The target is a putative pterin-4-alpha-carbinolamine dehydratase, and the sequence below may be only one domain of it. Enzymes of this family help to recycle the tetrahydrobiopterin cofactor. The binder is a minibinder of 80 residues built from three helices. All the structures and all the binding outcomes described here were computed, and none was measured at the bench.

Target sequence: MAVPELTDAERGALLAAHPQWSLAREGRAIERKFAFADFSEAWGFMNRVALLAEAHDHHPEWFNVYNRVEITLTTHDANPEQRGGLSARDAKMAAAIDALLG
Starting binder sequence: RSFSEENDEFADDLKKQIDEMRENPEKYSEKELVKFKDEQEKKMEELLEKHGFSEKEKKLYLKSFKDQMINFVAYVLAAQ

Co-folded model of the target and the binder:
């Protein structure tokens, strides 16, 4: 099934609600950088995000070097011809990830 | 310079290179990707050694790093 891409107004609302996330890929993705005390803490965080991804059936792209983690969220089916776009699924996942830190 | 400062610099540079390869997968041969992977793994190992990580600590983290690099190379090849 097609997934609706966020309108400009909805994208603005997403960024306002989740100010630690920033636009990437010309507005087709959002990303956030994380830094932890060491690899153990970063790895634990990544495993918790993996469980959220399974629960949401929505999996992030991520990057890890030792204590650094970067997460990129995009929804392929919201804009498949450009390798994804932002959808409500990205907003929901961003909120869930932020709550792990809170 | 501290490990954290050098690791941040390494991570930022690696991320830029990875992003470019993800956006332009057809631009890179398998040989070039494997060379890139080997170079980044060597840089990470040297960084850990420079900052006094024990052999046990280096082995533990480098396994994860190498697995991530292998997965990245596989991703780019599949995208071609």

The site on the target mixes greasy, polar and charged surface. Its center is a strand segment in which Phe63 and Val65 offer hydrophobic surface, with Trp62 and Asn64 alongside, and Tyr66 and Asn67 follow in a loop. Phe39, Trp43 and Met46 add a hydrophobic patch from the helices. Around these lie the positive charges of Arg25, Lys33, Arg68 and Arg83 and the negative charges of Glu61 and Glu70.

The starting binder met this surface mainly with helices 1 and 3. In helix 1, Phe3 rested against the target's Tyr66, Phe10 against Val65, and Leu14 and Ile18 against Phe63. Ala11 touched both Phe63 and Val65. Asn7 hydrogen-bonded to Asn67, Asp8 formed a salt bridge with Arg68, and Lys15 formed one with Glu70. In helix 3, Tyr61 lay against Phe39 and Tyr66, Ser64 against Phe39, and Gln68 hydrogen-bonded to Asn64. Phe53, in the loop before helix 3, also met Tyr66. Each round below tested its edits on the incumbent, the best design up to that point.

Flag on Y75R: possible affinity gain, by prediction. The edit replaced a tyrosine in helix 3 of the binder with a positively charged arginine. Neither side chain held a steady contact with the target, so the contacts do not explain the gain. Elsewhere, the binder's Gln68 now hydrogen-bonded to the backbone of Asn64, and Asp12 no longer sat close to Glu70, a residue of the same charge. Y75R was carried forward, and the design bearing it became the incumbent.

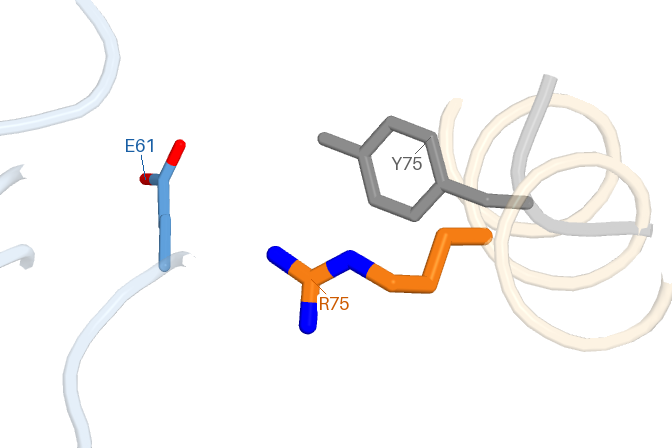
Close-up of Y75R, with the old side chain in gray, the new one in orange and the target's Glu61 in blue. Each close-up shows one of several predicted models, with close polar atoms joined by dashes; some don't hold up in repeat predictions, and the text doesn't count them.

Put simply, F10M/R75H was predicted to make this binder stick to the target less tightly. In helix 1, Phe10 had rested against the target's Val65, and Met10 made no steady contact. In helix 3, His75 only brushed Glu61, where Arg75 had touched nothing steadily. Pro25 of the binder gained a contact with Arg83. The loss of hydrophobic contact at Val65 probably mattered, but the edits came together and neither can be blamed alone. The incumbent stayed.

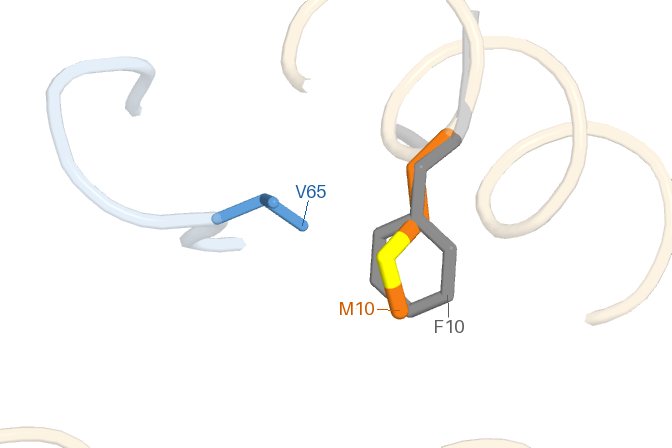
Close-up of F10M beside the target's Val65.

The F65L change seemed to hurt, according to the predictions. Phe65, in helix 3, had made only a light contact with the target's Asn64, and Leu65 made none that held. Leucine is hydrophobic too, but it lacks the flat aromatic ring, which may be what was missed. So slight a change in contact explains little of the result. Phe65 was kept.

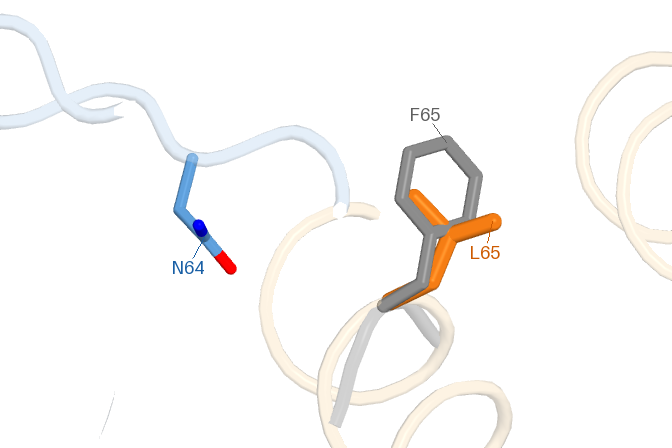
Close-up of F65L beside the target's Asn64.

The Q68S variant was predicted to lose affinity for the target. Gln68, in helix 3, had lain against Asn64 and hydrogen-bonded to its backbone, while the shorter Ser68 held no steady contact. Three contacts elsewhere in the binder went as well: Ala11 with Phe63, Arg22 with Glu61, and Tyr61 with Val65. The likeliest reason is that serine was too short to replace what glutamine had reached in this setting. The incumbent kept Gln68.

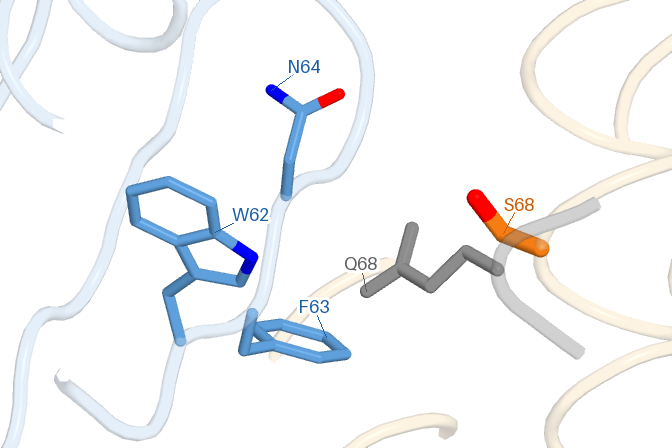
Close-up of Q68S beside the target's Trp62, Phe63 and Asn64.

Given K15N, the model expected binding that was greatly diminished. Lys15, in the middle of helix 1, had formed salt bridges with the target's Glu31 and Glu70 and had lain along Phe63 and Glu70. The model of the variant was too uncertain for the contacts of Asn15 to be read. Asparagine is shorter and carries no charge, so it could not have kept either salt bridge, and that probably contributed to the loss. Lys15 remained in the incumbent.

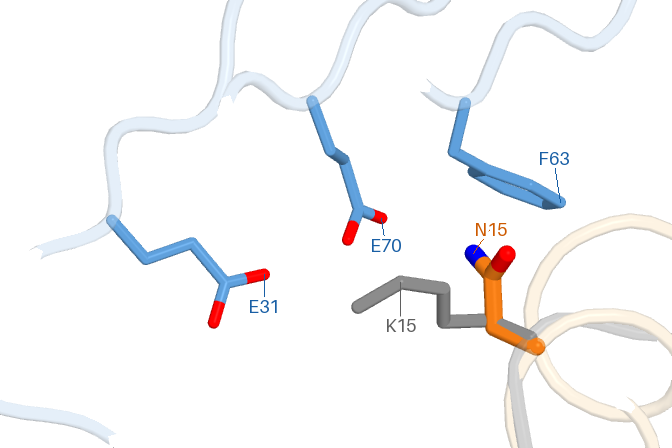
Close-up of K15N, laid onto the earlier design's pose, beside the target's Glu31, Phe63 and Glu70.

Quick pass on F65L/Q68S: it seemed to hurt predicted binding badly. This round joined two edits that had each been tried alone, and each had been predicted to weaken binding. Together the predicted drop was large. The variant's pose could not be trusted, so there are no new contacts to compare with the old ones, which were the light touch of Phe65 on Asn64 and the hold of Gln68 on the same residue. One inference is that the two neighbors in helix 3 support the same stretch of target, and that losing both leaves little to compensate. Neither edit was carried forward.

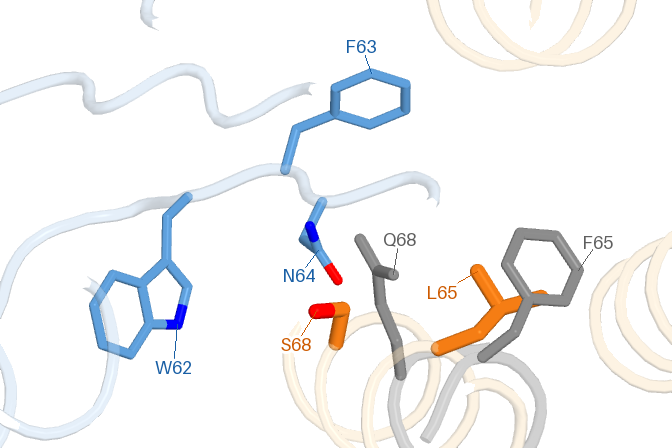
Close-up of F65L and Q68S beside the target's Trp62, Phe63 and Asn64.

Flag on A11L: possible affinity loss, and a large one, by prediction. Ala11, in helix 1, had sat directly against the target's Phe63, Val65 and Arg68. Leucine is also hydrophobic, so the greasy character was kept and only the size grew. The model gave no trustworthy placement for Leu11. A small residue touching three target residues suggests a close approach, and the added bulk probably had no room there. The incumbent kept its alanine.

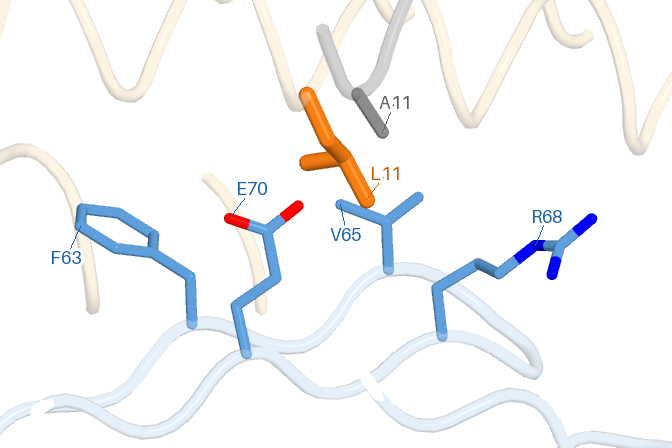
Close-up of A11L beside the target's Phe63, Val65, Arg68 and Glu70.

Put simply, L14W was predicted to make this binder stick to the target much less tightly. Leu14, one helical turn from Ala11 in helix 1, had rested against the target's Phe63. Trp14 kept that contact and added one with Val65, yet Ala11 lost its own hold on Phe63. Tryptophan is far larger than leucine, and the shift at Ala11 hints that the bulk disturbed the helix's fit. More contact at the edited position did not bring a better prediction. Leu14 stayed.

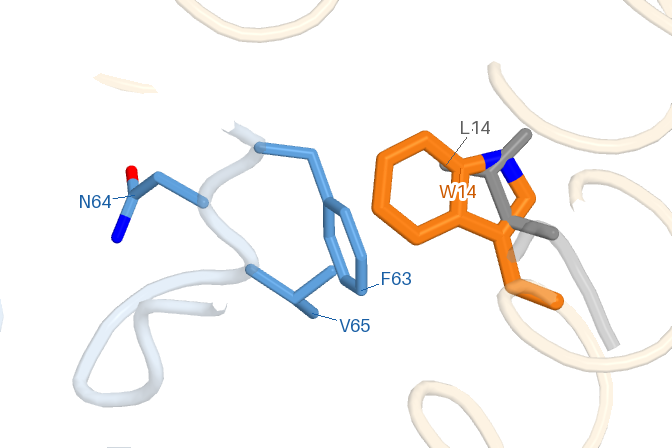
Close-up of L14W beside the target's Phe63, Asn64 and Val65.

The N7M change seemed to hurt, again by prediction. Asn7, near the start of helix 1, had made two hydrogen bonds to the target, one to Asn67 and one to the backbone of Val65. Met7 could make neither with its side chain and rested against Tyr66 instead. Farther along the helix, Lys15 lost its salt bridge with Glu31 and Arg22 lost its own with Glu61, while Asp12 came close to Glu70, negative beside negative. The likely cost was the exchange of polar partners for a greasy contact. The incumbent was unchanged.

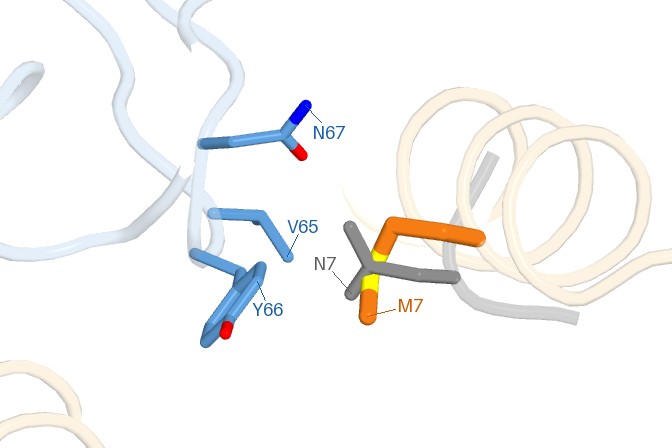
Close-up of N7M beside the target's Val65, Tyr66 and Asn67.

The D12E/Q68N variant was predicted to lose affinity for the target. Asp12, in helix 1, had formed a salt bridge with Arg68, and Glu12, with the same charge on a longer side chain, held no steady contact. In helix 3, Asn68 merely grazed Asn64, where Gln68 had lain against it and hydrogen-bonded to its backbone. Both edits kept the chemical character and changed the length, so reach may have been the problem at both positions. The round cannot say which edit cost more, and neither was carried forward.

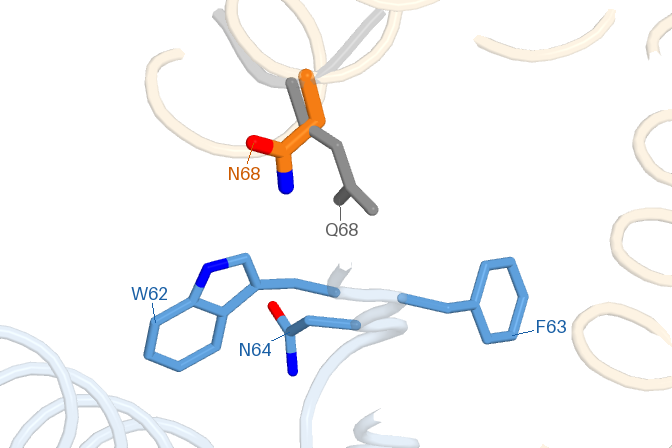
Close-up of Q68N beside the target's Trp62, Phe63 and Asn64.

Given K15Q, the model expected binding that was greatly diminished. This was a second polar, uncharged replacement for Lys15, which still held its salt bridges with the target's Glu31 and Glu70. Glutamine is longer than asparagine, but it has no charge either, and once more the pose was too uncertain to read. Taken with K15N, the result suggests that extra length does not make up for the missing charge. Lys15 stayed in place.

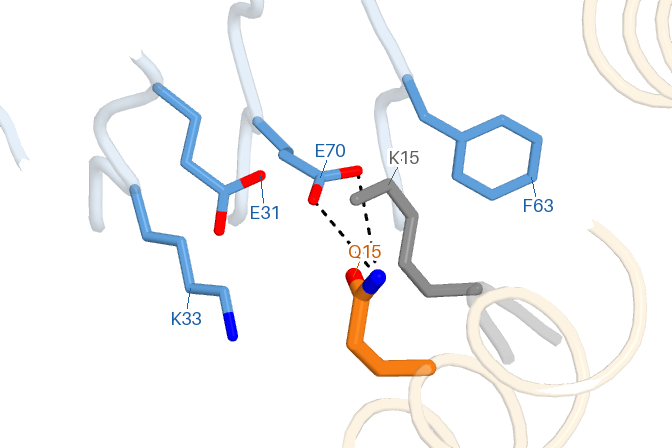
Close-up of K15Q beside the target's Glu31, Lys33, Phe63 and Glu70.

Quick pass on D8Y/R75N: it seemed to hurt predicted binding badly. Asp8, in helix 1, had met the target's Arg68 twice, through a salt bridge and through a hydrogen bond from its own backbone. Tyrosine has no negative charge to offer an arginine, which probably accounts for part of the loss. Arg75 had made no steady contact, so its change to asparagine is harder to judge. The variant's pose was unreliable and the edits were not separated, so the blame stays open. The incumbent held.

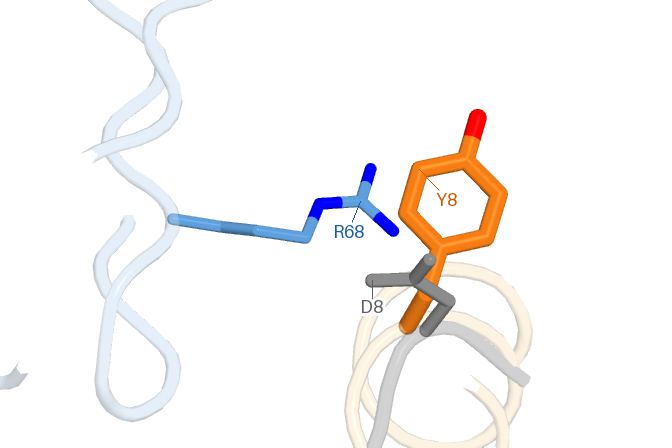
Close-up of D8Y, laid onto the earlier design's pose, beside the target's Arg68.

Flag on L14I: possible affinity loss, by prediction. Ile14 rested against the target's Phe63 just as Leu14 had, and it is hydrophobic and of the same size. What differs is the shape, since isoleucine branches closer to the backbone. As with L14W, Ala11 lost its contact with Phe63, and here Asp12 also drew near Glu70. The position may depend on leucine's particular shape as well as its greasiness. Leu14 was kept.

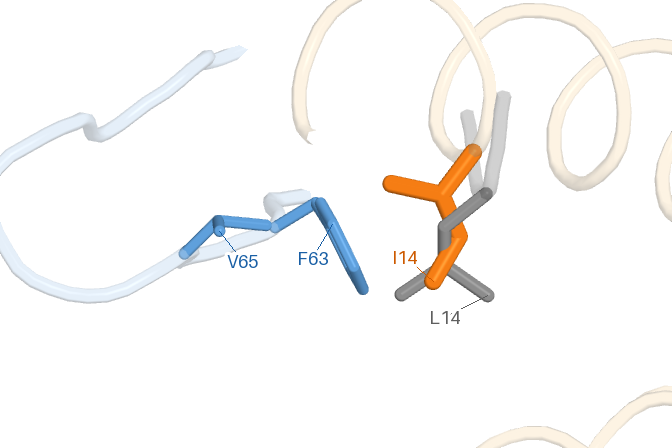
Close-up of L14I beside the target's Phe63 and Val65.

Put simply, F3Y/E23Q was predicted to make this binder stick to the target less tightly. Tyr3, at the start of helix 1, rested against the target's Tyr66 as Phe3 had. Glu23, near the far end of that helix, had hydrogen-bonded to Arg83 through its backbone, and Gln23 lay against Arg25 instead. Several contacts appeared elsewhere: Pro25 with Arg83, a salt bridge from Glu26 to Arg83, and Leu60 with Phe39. These gains make the outcome hard to explain from contacts, and the paired edits cannot be told apart. Both were dropped.

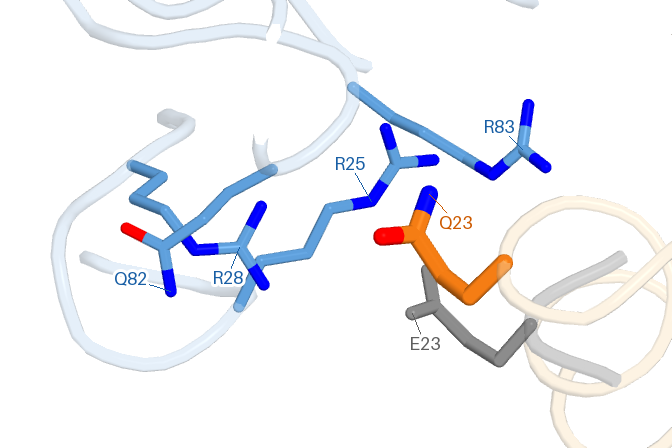
Close-up of E23Q beside the target's Arg25, Arg28, Gln82 and Arg83.

The S64L change seemed to hurt in the predictions. Ser64, in helix 3, had touched the target's Phe39, and Leu64 touched both Phe39 and Trp43. A larger hydrophobic side chain against two aromatic residues would ordinarily look favorable, so the contacts do not explain the loss. The incumbent kept its serine.

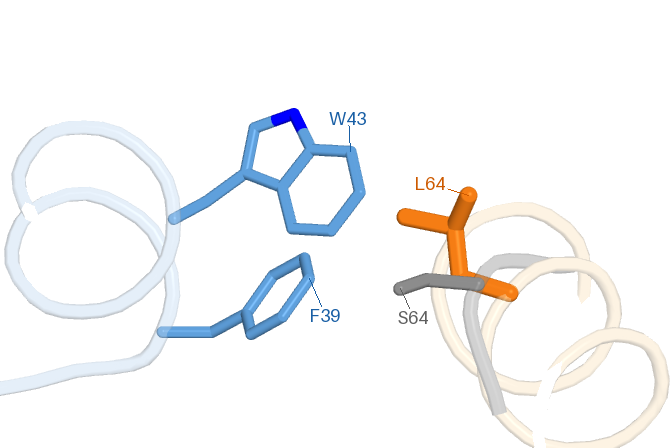
Close-up of S64L beside the target's Phe39 and Trp43.

The F53L variant was predicted to lose affinity for the target. In the loop before helix 3, Leu53 still rested against Tyr66, as Phe53 had, and Leu60 gained a contact with Phe39. The edit removed an aromatic ring that had faced the aromatic ring of Tyr66, and a poorer match there is a reasonable guess at the cause. Phe53 stayed.

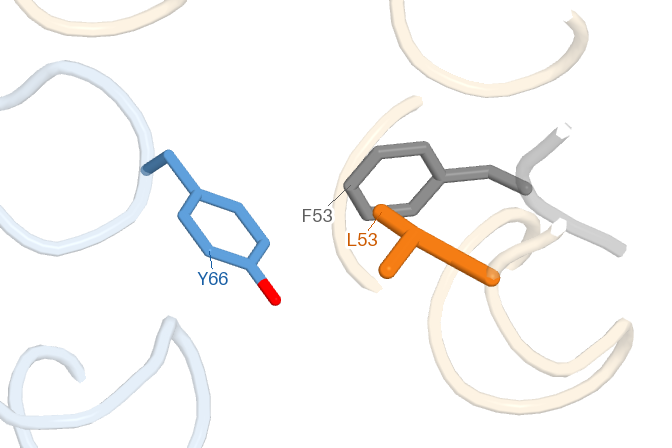
Close-up of F53L beside the target's Tyr66.

Given Y61P/Q68S, the model expected binding that was greatly improved. Tyr61, in helix 3, had lain against Phe39, Val65 and Tyr66 and hydrogen-bonded to the backbone of Tyr66. Pro61 kept only the contacts with Phe39 and Tyr66. Ser68 touched Phe63 and hydrogen-bonded to the backbone of Asn64, which it had not managed when Q68S was tried alone. Met44 and Leu48 of helix 2 now reached Tyr66, and Leu60 reached Phe39, while Ala11 and Lys15 lost their contacts with Phe63 and Arg22 its salt bridge with Glu61. Since Q68S alone had been predicted to weaken binding, the gain must depend on Y61P, by itself or in combination, and Y61P was never tried alone. Proline usually disfavors the interior of a helix, so this result does not follow from simple rules. Both edits were carried forward along with Y75R in a new incumbent.

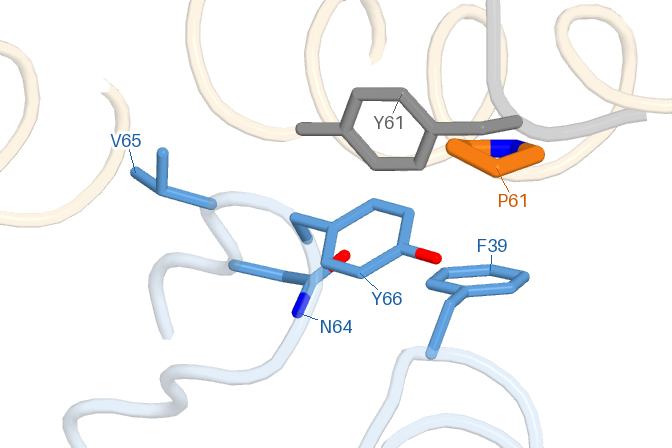
Close-up of Y61P beside the target's Phe39, Asn64, Val65 and Tyr66.

Quick pass on F72Y: it seemed to hurt predicted binding badly. Phe72, in helix 3, had only brushed the target's Phe63. Tyr72 lay firmly against Phe63 and hydrogen-bonded to the backbone of Asn64, and Ala11 and Lys15 regained their contacts with Phe63. Against that, Phe65, Ser68 and Met69 all lost theirs. The added hydroxyl group probably upset a greasy cluster that had formed around Phe63. Phe72 was kept.

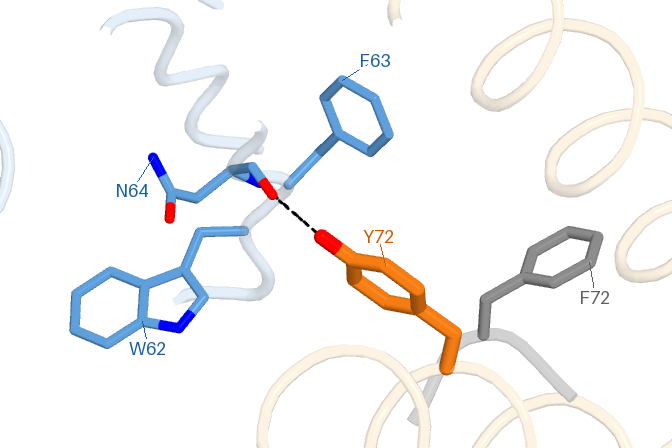
Close-up of F72Y beside the target's Trp62, Phe63 and Asn64.

Flag on K15F: possible affinity gain, by prediction. In this incumbent, Lys15 lay against the target's Lys33 and Glu70 and formed a salt bridge with Glu70. Phe15 gave up the salt bridge but touched Lys33, Phe63, Val65 and Glu70. Ser64 gained a contact with Asn64, and Ala79 lost one with Arg83. The aromatic ring probably repaid the lost charge with hydrophobic contact at Phe63 and Val65, something the polar asparagine and glutamine were poorly suited to provide. Those two had been tried on an earlier incumbent, so the comparison is not exact. K15F was carried forward.

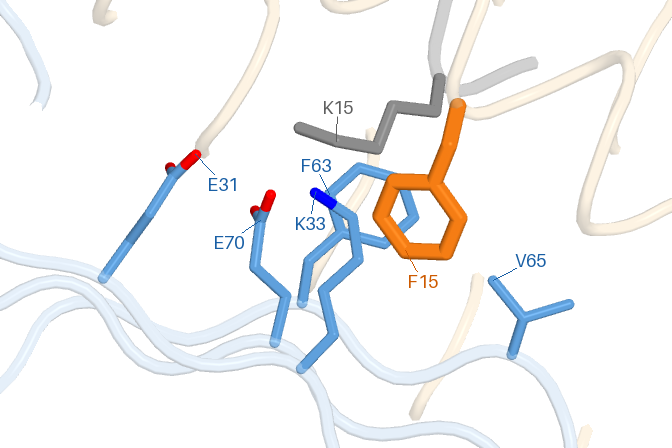
Close-up of K15F beside the target's Glu31, Lys33, Phe63, Val65 and Glu70.

That incumbent was the best design of the series, with a predicted affinity far better than the starting binder's. It carries Y75R, Y61P, Q68S and K15F.

Final binder sequence: RSFSEENDEFADDLFKQIDEMRENPEKYSEKELVKFKDEQEKKMEELLEKHGFSEKEKKLPLKSFKDSMINFVARVLAAQ

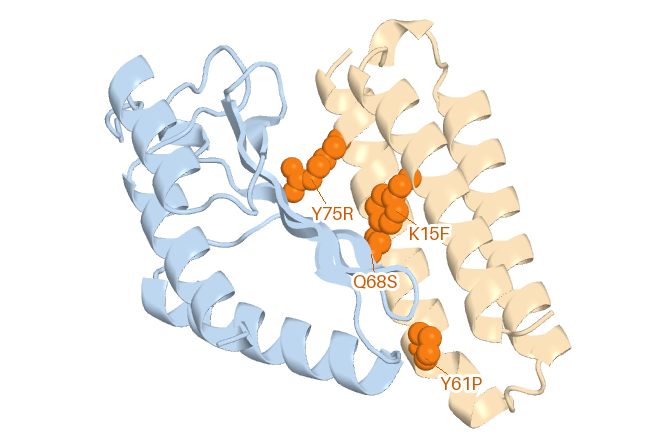
The whole final complex, with the target in pale blue, the binder in pale orange and the side chains that differ from the start shown as orange spheres.

Taken together, the predictions favor a binder that covers the target's Phe63 and Val65 with closely fitted hydrophobic side chains. In helix 1, that means phenylalanine at 10 and 15, alanine at 11, leucine at 14 and isoleucine at 18, though position 18 was never varied and the case for Phe10 rests on a paired edit. Size and shape count as much as greasiness: a larger residue at 11, and either a larger or a differently branched one at 14, was predicted to weaken binding. In helix 3, Phe65, Met69 and Phe72 complete the cover over Phe63, and a hydroxyl group at 72 was disfavored.

The target's Tyr66 is met by Phe3, Phe53, Met44, Leu48 and Pro61, and the predictions favor an aromatic residue at 53. Phe39 and Trp43 are met by Leu60 and Ser64, where serine was preferred to leucine for reasons the contacts do not show.

Around this greasy center, the edges call for matched polar groups. Asparagine at 7 suits Asn67, and aspartate at 8 and 12 suits Arg68, although the evidence at 8 and 12 comes from paired edits. Arginine at 22 pairs with Glu70, and arginine at 75, which had no steady partner when it was introduced, forms a salt bridge with Glu61 in the final model. Position 15 lies between the two kinds of surface: lysine served there, phenylalanine was predicted to serve better, and uncharged polar residues were the ones to avoid.

The preference at 68 depended on its surroundings. Serine was disfavored beside Tyr61 and accepted beside Pro61, so the two positions are best chosen together. More broadly, several edits added contacts and were still predicted to bind less well, so a new contact is worth little if it disturbs the fit around it.